# A minibinder for a Chloroflexota peptidase

The target, a peptidase from Chloroflexota: MNNILLVGGGEFREECLAMDSYLLESLKKKHPRVAIIPTAAANQRPEKAAENGVRYFDSLGANANPILILNRDQAEDETYFSNIHEADLIYLTGGDPKHLLETLYQTPFMATITESVSKGATLAGSSAGAMVLGSRMRFKKWMPAIGLISNTAVLPHHENSIPETVLSENQSELQSGIKLIGIDSATGVFLGDNGVKIAGKGKAIFYSRSTYKIIESAS

The starting 68-residue minibinder: MSEIFEGLESPEDFEKAYKKSVEVLKKELGDKVDLEEFKKRWEKLVNEAYNDYDLAYFVKSLFDKFLQ

A model of the two together, with the target as the first chain:
């Protein structure tokens, strides 16, 4: 089982400190190495996303660096991959989930990330970065995603969602066997060998077929 | 109210959303709303943002909080 953190959004902000303190403790390193990958922000402010992430994690005692893969050509060219295998934490920022998917899907860069995680790195994704890790994602319409997490779609920024409406609006996907994970901003769902843990500001809602379960973050 | 925050794809769209948000807050709450605090928090969100998809969620959440 790989170590995956799904964040509902709002990464690199003060509201995330509880979640990220738990995350950094879980890495069991004094100064964990963090790779910030702002691919989802490529068509807007990718350097700012990376700078914010680096400054944020450095302030928490990590050793953070950007890896600027901004388009598919870069994701296919190993000269852009930097020292990603040395990262204890690999972090996909929020942004445009379709661009992120098209840039990473079936590329050597995504294969390198997967290999690093299989060797003990934690992979975190926030908002778009969480959505693409599922098997399906909804961005205007349903589409396939990277498929790192089987039979799952992530619904970010979930704090104001009405669970009964989510069930009715996504009935076709749910009845086909897809599970939905709604995740509030500044909240993380940790998937690992010891099961599922929720940490951060809010809650997660797990949808399956015609029912749901709300799990609050641990204090 | 939800149409205020749909399709925000440019700085001009966010400026329009801000102005409409202030109009609604004044209409619904009058002098009881702290519009200086609303402006301060809105400007912080815009200044910190690096993508419009998350920014739209956050400014809508801010508006909803102040309207309550």
């Amino acid at each position: 089982m790989n170590n995956i953190l799904l964040v509902g959004g709002g990464e690199f902000r003060e509201e995330c400190l509880a979640m990220d303190s738990y995350l950094l403790e879980s890495l069991k390193k004094k100064h964990p190495r963090v790779a910030i990958i702002p691919t989802a922000a490529a068509n807007q402010r990718p350097e700012k996303a990376a700078e914010n992430g680096v400054r944020y994690f450095d302030s928490l005692g990590a050793n953070a660096n950007p890896i600027l893969i901004l388009n598919r050509d870069q994701a296919e060219d190993e000269t852009y991959f930097s020292n990603i295998h040395e990262a204890d934490l690999i972090y996909l920022t929020g942004g445009d989930p379709k661009h992120l998917l098209e840039t990473l899907y079936q590329t050597p860069f995504m294969a390198t990330i997967t290999e690093s995680v299989s060797k003990g790195a934690t992979l975190a994704g926030s908002s778009a970065g969480a959505m693409v890790l599922g098997s399906r994602m909804r961005f205007k319409k349903w589409m396939p995603a990277i498929g790192l997490i089987s039979n799952t779609a992530v619904l970010p920024h979930h704090e104001n969602s009405i669970p009964e409406t989510v069930l009715s609006e996504n009935q076709s996907e749910l009845q086909s066997g897809i599970k939905l994970i709604g995740i509030d901003s500044a909240t993380g769902v940790f998937l690992g060998d010891n099961g599922v843990k929720i940490a951060g500001k809010g809650k997660a809602i797990f949808y399956s077929r015609s029912t749901y379960k709300i799990i609050e973050s641990a204090s | 109210m939800s149409e205020i925050f749909e399709g925000l794809e440019s700085p001009e769209d966010f400026e329009k959303a801000y102005k409409k948000s202030v109009e609604v807050l004044k209409k619904e709450l009058g002098d009881k709303v702290d519009l200086e605090e609303f402006k301060k928090r809105w400007e912080k969100l815009v200044n910190e943002a690096y993508n419009d998809y998350d920014l739209a969620y956050f400014v809508k959440s801010l508006f909803d909080k102040f309207l309550q």

The site is made mostly of target loops, including Gly10 to Arg13, Gln44, Arg45, Gly95, Ser127, Phe139 and His157, with Lys48 and Ala49 on a helix. The binder meets it with the end of its second helix, the loop from Ala49 to Asn51, and its third helix.

Every structure and binding outcome here comes from computation rather than experiment. Each candidate makes one or more swaps in the parent, the best binder so far. From here on, residues belong to the binder unless marked as the target's.

## The loop and the third helix

Would swapping Tyr57 to Ser give us a better binder? No, it is predicted to give a worse one. Tyr57 rests against target His157, and the serine candidate cannot be placed reliably on the target. Serine is probably too small to replace the ring's contact.

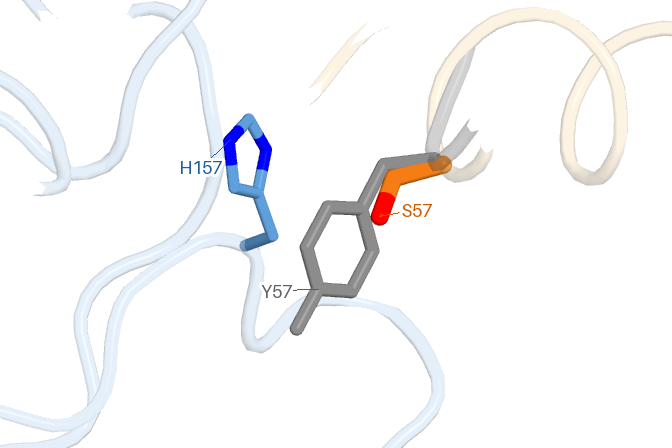
Tyr57 to Ser beside target His157, overlaid on the parent's pose, with the old side chain gray, the new one orange and the target blue. In every panel, a dashed line is a polar contact in that particular model; the text counts only contacts that most of the models share.

Would the Asn51 to Leu candidate outcompete the parent? No, it is expected to lose. Asn51 lies against target Gly95, while leucine leaves the binding arrangement uncertain. A glycine mainly presents backbone, which may suit a compact amide better than a branched hydrocarbon.

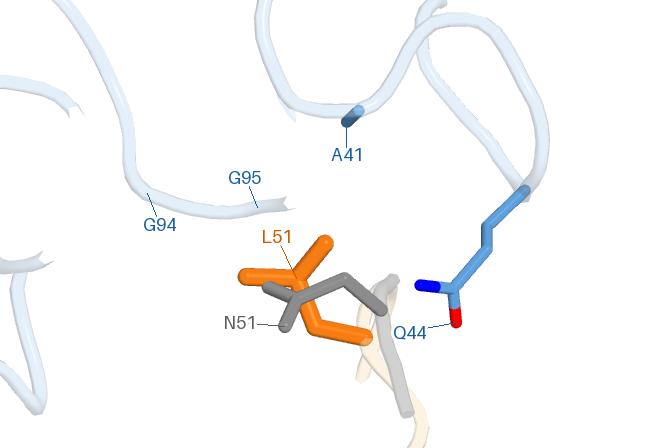
Asn51 to Leu, with target Ala41, Gln44, Gly94 and Gly95.

Should Asp54 to Asn count as a downgrade? Yes, a predicted downgrade. Asp54 hydrogen-bonds to target Ser127 and His157, despite sitting near the like charge of target Glu11. Asparagine removes that charge but yields no dependable pose, suggesting that the carboxylate's hydrogen bonds outweigh the repulsion.

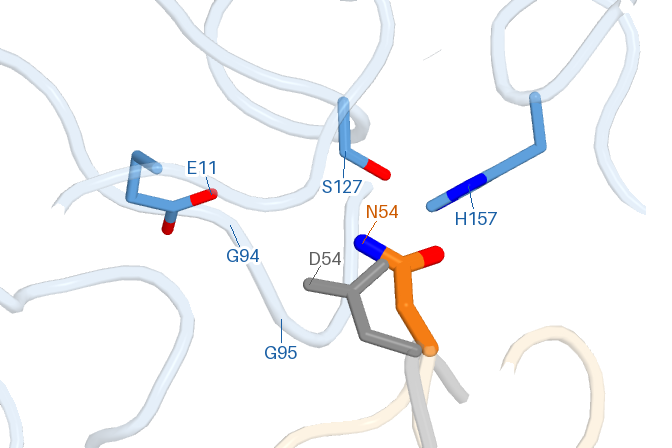
Asp54 to Asn, overlaid on the parent's pose, with target Glu11, Ser127 and His157.

Would Asn51 to Gln improve on what we have? No, modelled binding is worse. Glutamine keeps the amide but adds a carbon, and the packing on target Gly95 gives way to an uncertain placement. Length appears to matter here as well as polarity.

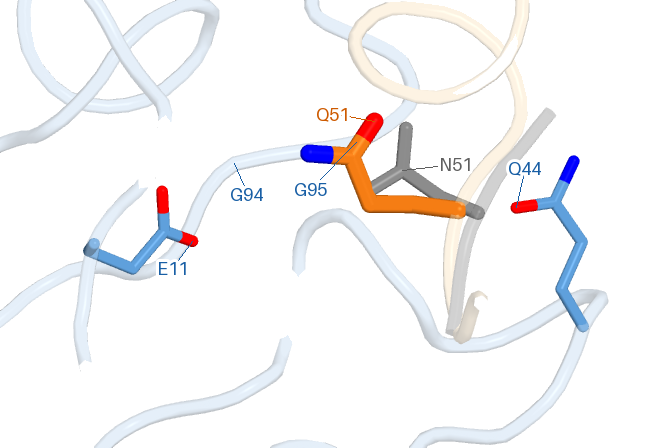
Asn51 to Gln, with target Glu11, Gln44, Gly94 and Gly95.

Would Asp52 to Val beat the parent to the target? Yes, the prediction is that it would, and it becomes the parent. At the start of the third helix, both residues touch target Gln44 and make a backbone hydrogen bond with it. Elsewhere, Asn47 gains a backbone hydrogen bond to target Arg45, while Glu48 loses its salt bridge with target Arg13. This trade does not clearly explain the gain.

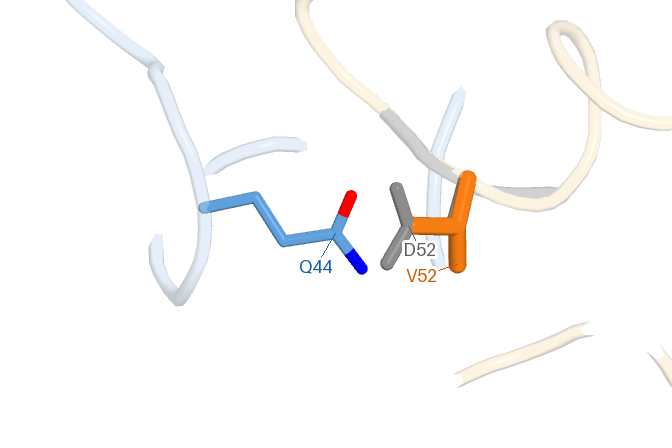
Asp52 to Val beside target Gln44.

## The helices, on and off the binding face

Is the combination of Ser21 to Ala, Val24 to Leu and Phe58 to Glu a downgrade? No, it is a large predicted upgrade, and all three swaps carry forward. Positions 21 and 24, in the first helix, make no lasting target contact before or after. Phe58 lies against target Gly10 and Arg13, whereas Glu58 forms a salt bridge with that arginine.

Ser61 also gains a hydrogen bond to target Glu159 and Asp64 settles against target Asn160, while Asn47 loses its bond to target Arg45. The charge pair is a plausible contributor, but the swaps arrive together and none can take sole credit.

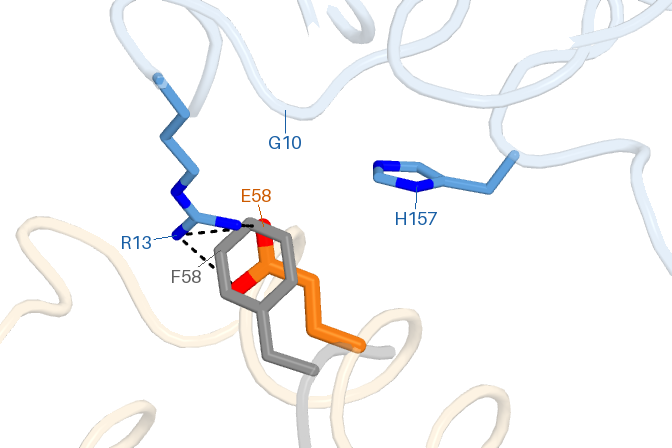
Phe58 to Glu, with target Gly10, Arg13 and His157.

Would ordering Val52 to Asn get us a better binder? No, it is computed to be worse. Asparagine still touches and hydrogen-bonds to target Gln44, and Glu48 gains a backbone hydrogen bond to target Lys48. However, Ser61 and Asp64 lose their contacts with target Glu159 and Asn160, so position 52 may influence how the whole helix sits.

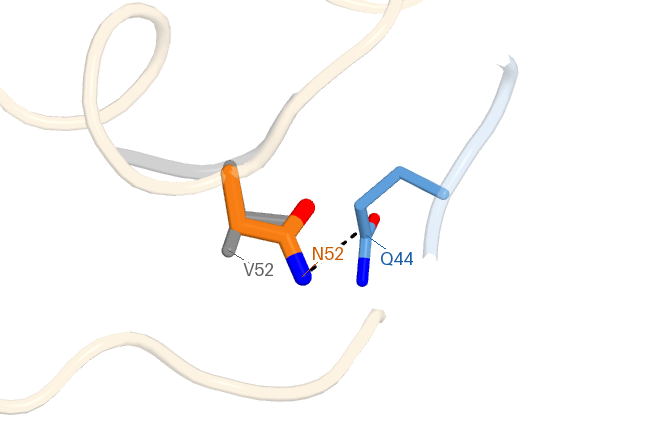
Val52 to Asn beside target Gln44.

Would Glu43 to Lys outcompete the parent? Probably not; they are predicted to be evenly matched, and Glu43 stays. Neither side chain at this second-helix position keeps contact with the target, which likely explains why reversing the charge matters so little.

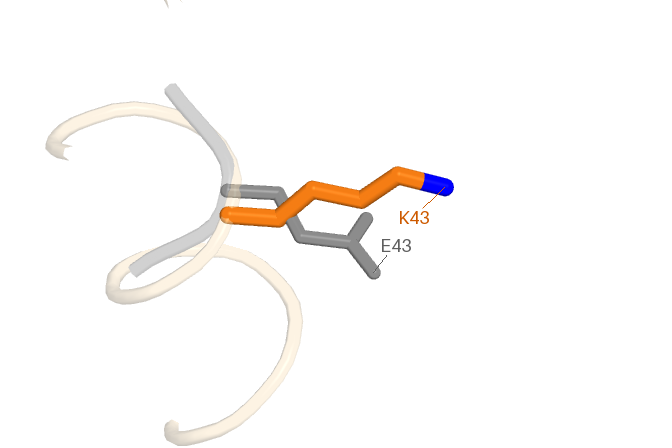
Glu43 to Lys, with no target residue near enough to draw.

## Back at the loop

Should we regard Tyr50 to Asp as a step down? No, it is essentially a lateral move in the predictions, and the parent keeps Tyr50. Aspartate gives up the hydrogen bond to target Glu11 and the packing on target Arg45. It retains the main-chain hydrogen bond with that arginine and still touches target Lys48 and Ala49, while Glu48 gains a backbone bond to target Lys48. The backbone may matter more here than the ring.

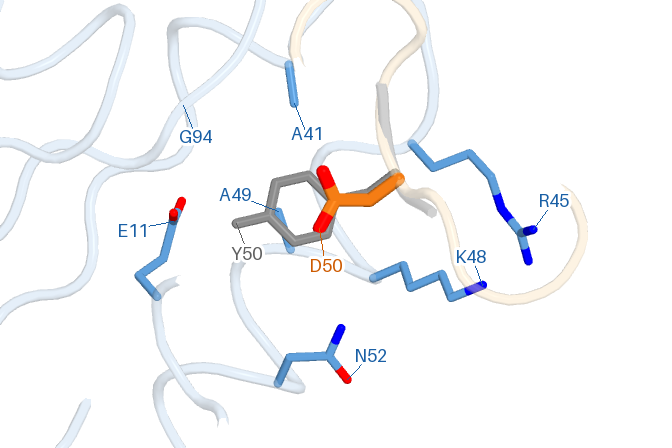
Tyr50 to Asp, with target Glu11, Arg45, Lys48 and Ala49.

Would Asn51 to Tyr make a better binder? No, it is predicted to make a far worse one. The fit against target Gly95 is replaced by no trustworthy pose. Taken with leucine and glutamine, this suggests a tight space suited to asparagine's size and polarity.

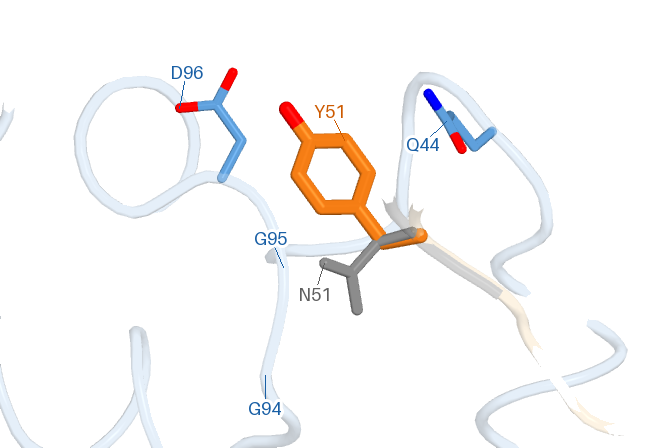
Asn51 to Tyr, with target Gln44, Gly94, Gly95 and Asp96.

## Along the third helix

Would Asp64 to Leu win against the parent? Yes, it is expected to, and it becomes the new parent. Asp64 both touches and hydrogen-bonds to target Asn160. Leucine keeps only the packing, and Ser61 loses its bond to target Glu159. The contacts alone do not explain the gain, though leucine may cost less to withdraw from water than a carboxylate.

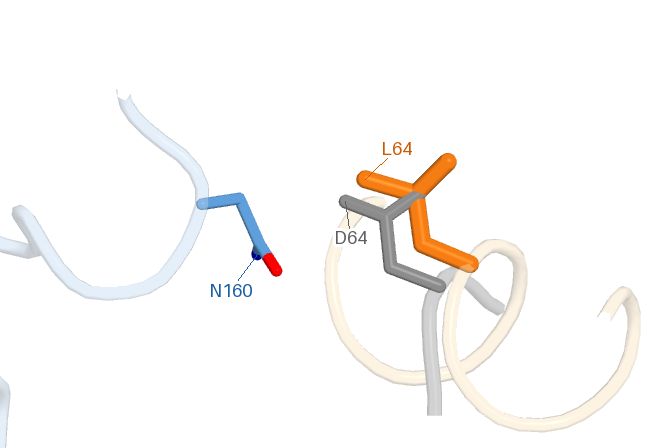
Asp64 to Leu beside target Asn160.

Do Tyr53 to Arg, Tyr57 to Phe and Ser61 to Glu together amount to a downgrade? Yes, a large one by prediction. Tyr53 covers target Gly95, Asp96 and Phe139, whereas arginine touches target Pro97 and Phe139 and hydrogen-bonds to target Ser127. Phe57 preserves the contact with target His157.

Glu61 keeps serine's hydrogen bond to target Asn160 but brings a negative charge near target Glu159, and Glu9 loses a salt bridge with target Lys140. Repulsion and altered packing could both contribute, but the blame cannot be assigned to one swap.

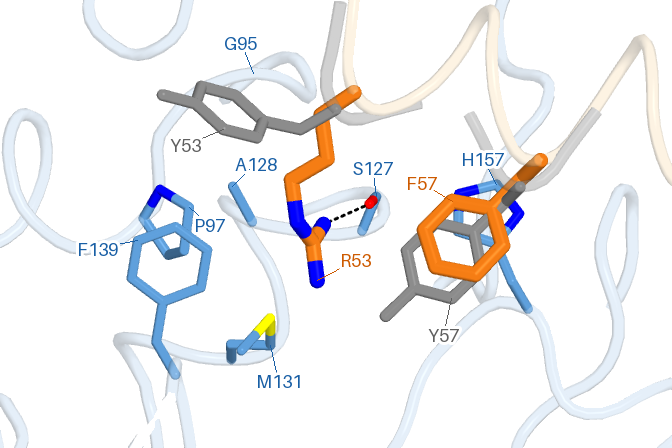
Tyr53 to Arg and Tyr57 to Phe, with target Gly95, Pro97, Ser127, Phe139 and His157.

Would choosing Asp54 to Tyr give us a better binder? No, computed binding is far worse. Aspartate bonds to target Ser127 and His157, while the tyrosine candidate has no reliable placement. As with asparagine the charge is gone, and the added bulk probably crowds the site too.

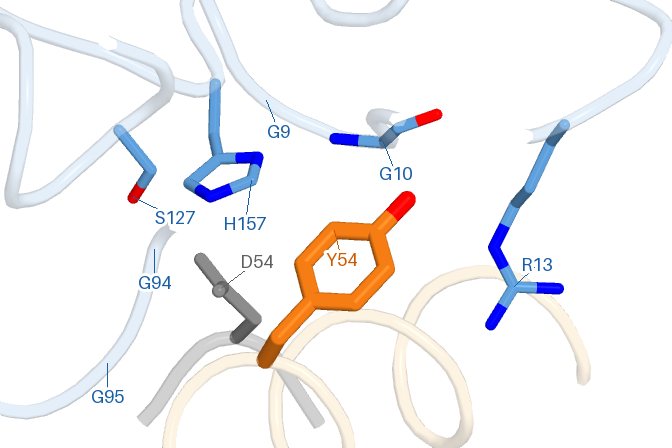
Asp54 to Tyr, with target Gly10, Arg13, Gly94, Ser127 and His157.

## Around the target's charged residues

Would Ala49 to Asp outcompete the parent? No, it is predicted to lose by a wide margin. Ala49 makes a backbone hydrogen bond to target Arg45, and with aspartate the pose becomes uncertain. Even near an arginine, a larger, charged side chain may disturb the loop that presents this bond.

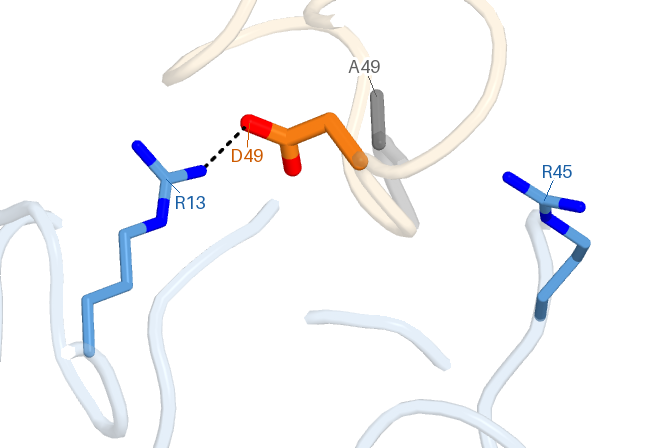
Ala49 to Asp, with target Arg13 and Arg45.

Is Glu58 to Ala a step down from the parent? Yes, a large predicted drop. The salt bridge with target Arg13 disappears, and alanine finds no lasting contact in its place. This single swap supports the value of Glu58, though it does not tell us what Ala21 and Leu24 contribute.

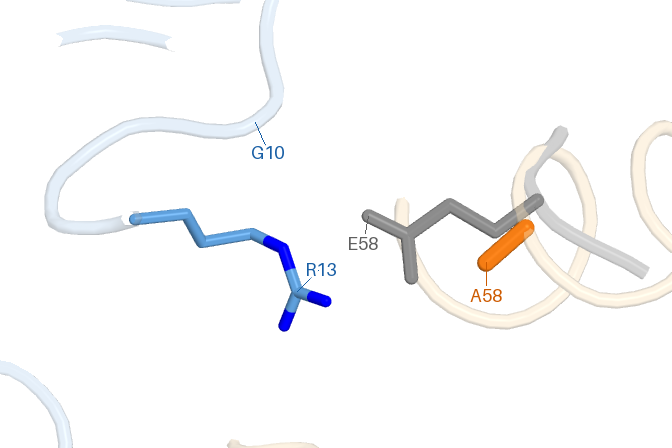
Glu58 to Ala, with target Gly10 and Arg13.

Would Ser61 to Arg leave us with a better binder? No, we should expect a worse one. Serine hydrogen-bonds to target Asn160, while arginine instead forms a salt bridge with target Glu15 and approaches the positive charge of target Lys201. The repulsion and lost bond may outweigh the new pairing.

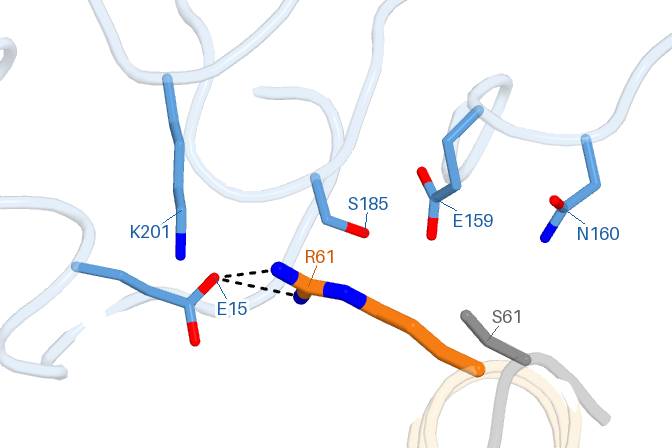
Ser61 to Arg, with target Glu15, Glu159, Asn160 and Lys201.

## The whole interface

The best design overall carries Ser21 to Ala, Val24 to Leu, Asp52 to Val, Phe58 to Glu and Asp64 to Leu. It is predicted to bind far better than the start, with a confidently modelled interface.

Its sequence: MSEIFEGLESPEDFEKAYKKAVELLKKELGDKVDLEEFKKRWEKLVNEAYNVYDLAYEVKSLFLKFLQ

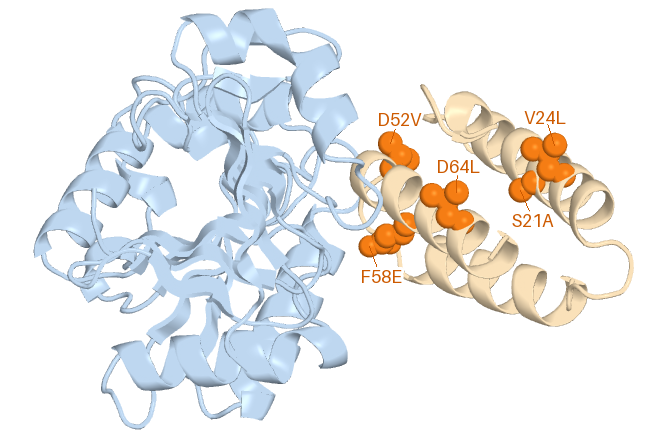
The final complex, with the target pale blue, the binder pale orange and side chains that differ from the start as orange spheres.

The predictions favor a compact loop, with Ala49 and the backbone of position 50 holding target Arg45, and Asn51 fitted against target Gly95. Position 50 accepts tyrosine or aspartate. They also favor two acids on the third helix: Asp54 for target Ser127 and His157, and Glu58 for target Arg13.

Around these, the preferred residues are nonpolar Val52 and Leu64 against target Gln44 and Asn160, aromatic Tyr57 on target His157, and small, polar Ser61. Tyr53 lies against target Phe139, though it is never tested alone.

The predictions argue against aspartate at 49, larger or greasier residues at 51, removing the acid at 54 or 58, shrinking 57 to serine, and arginine at 61.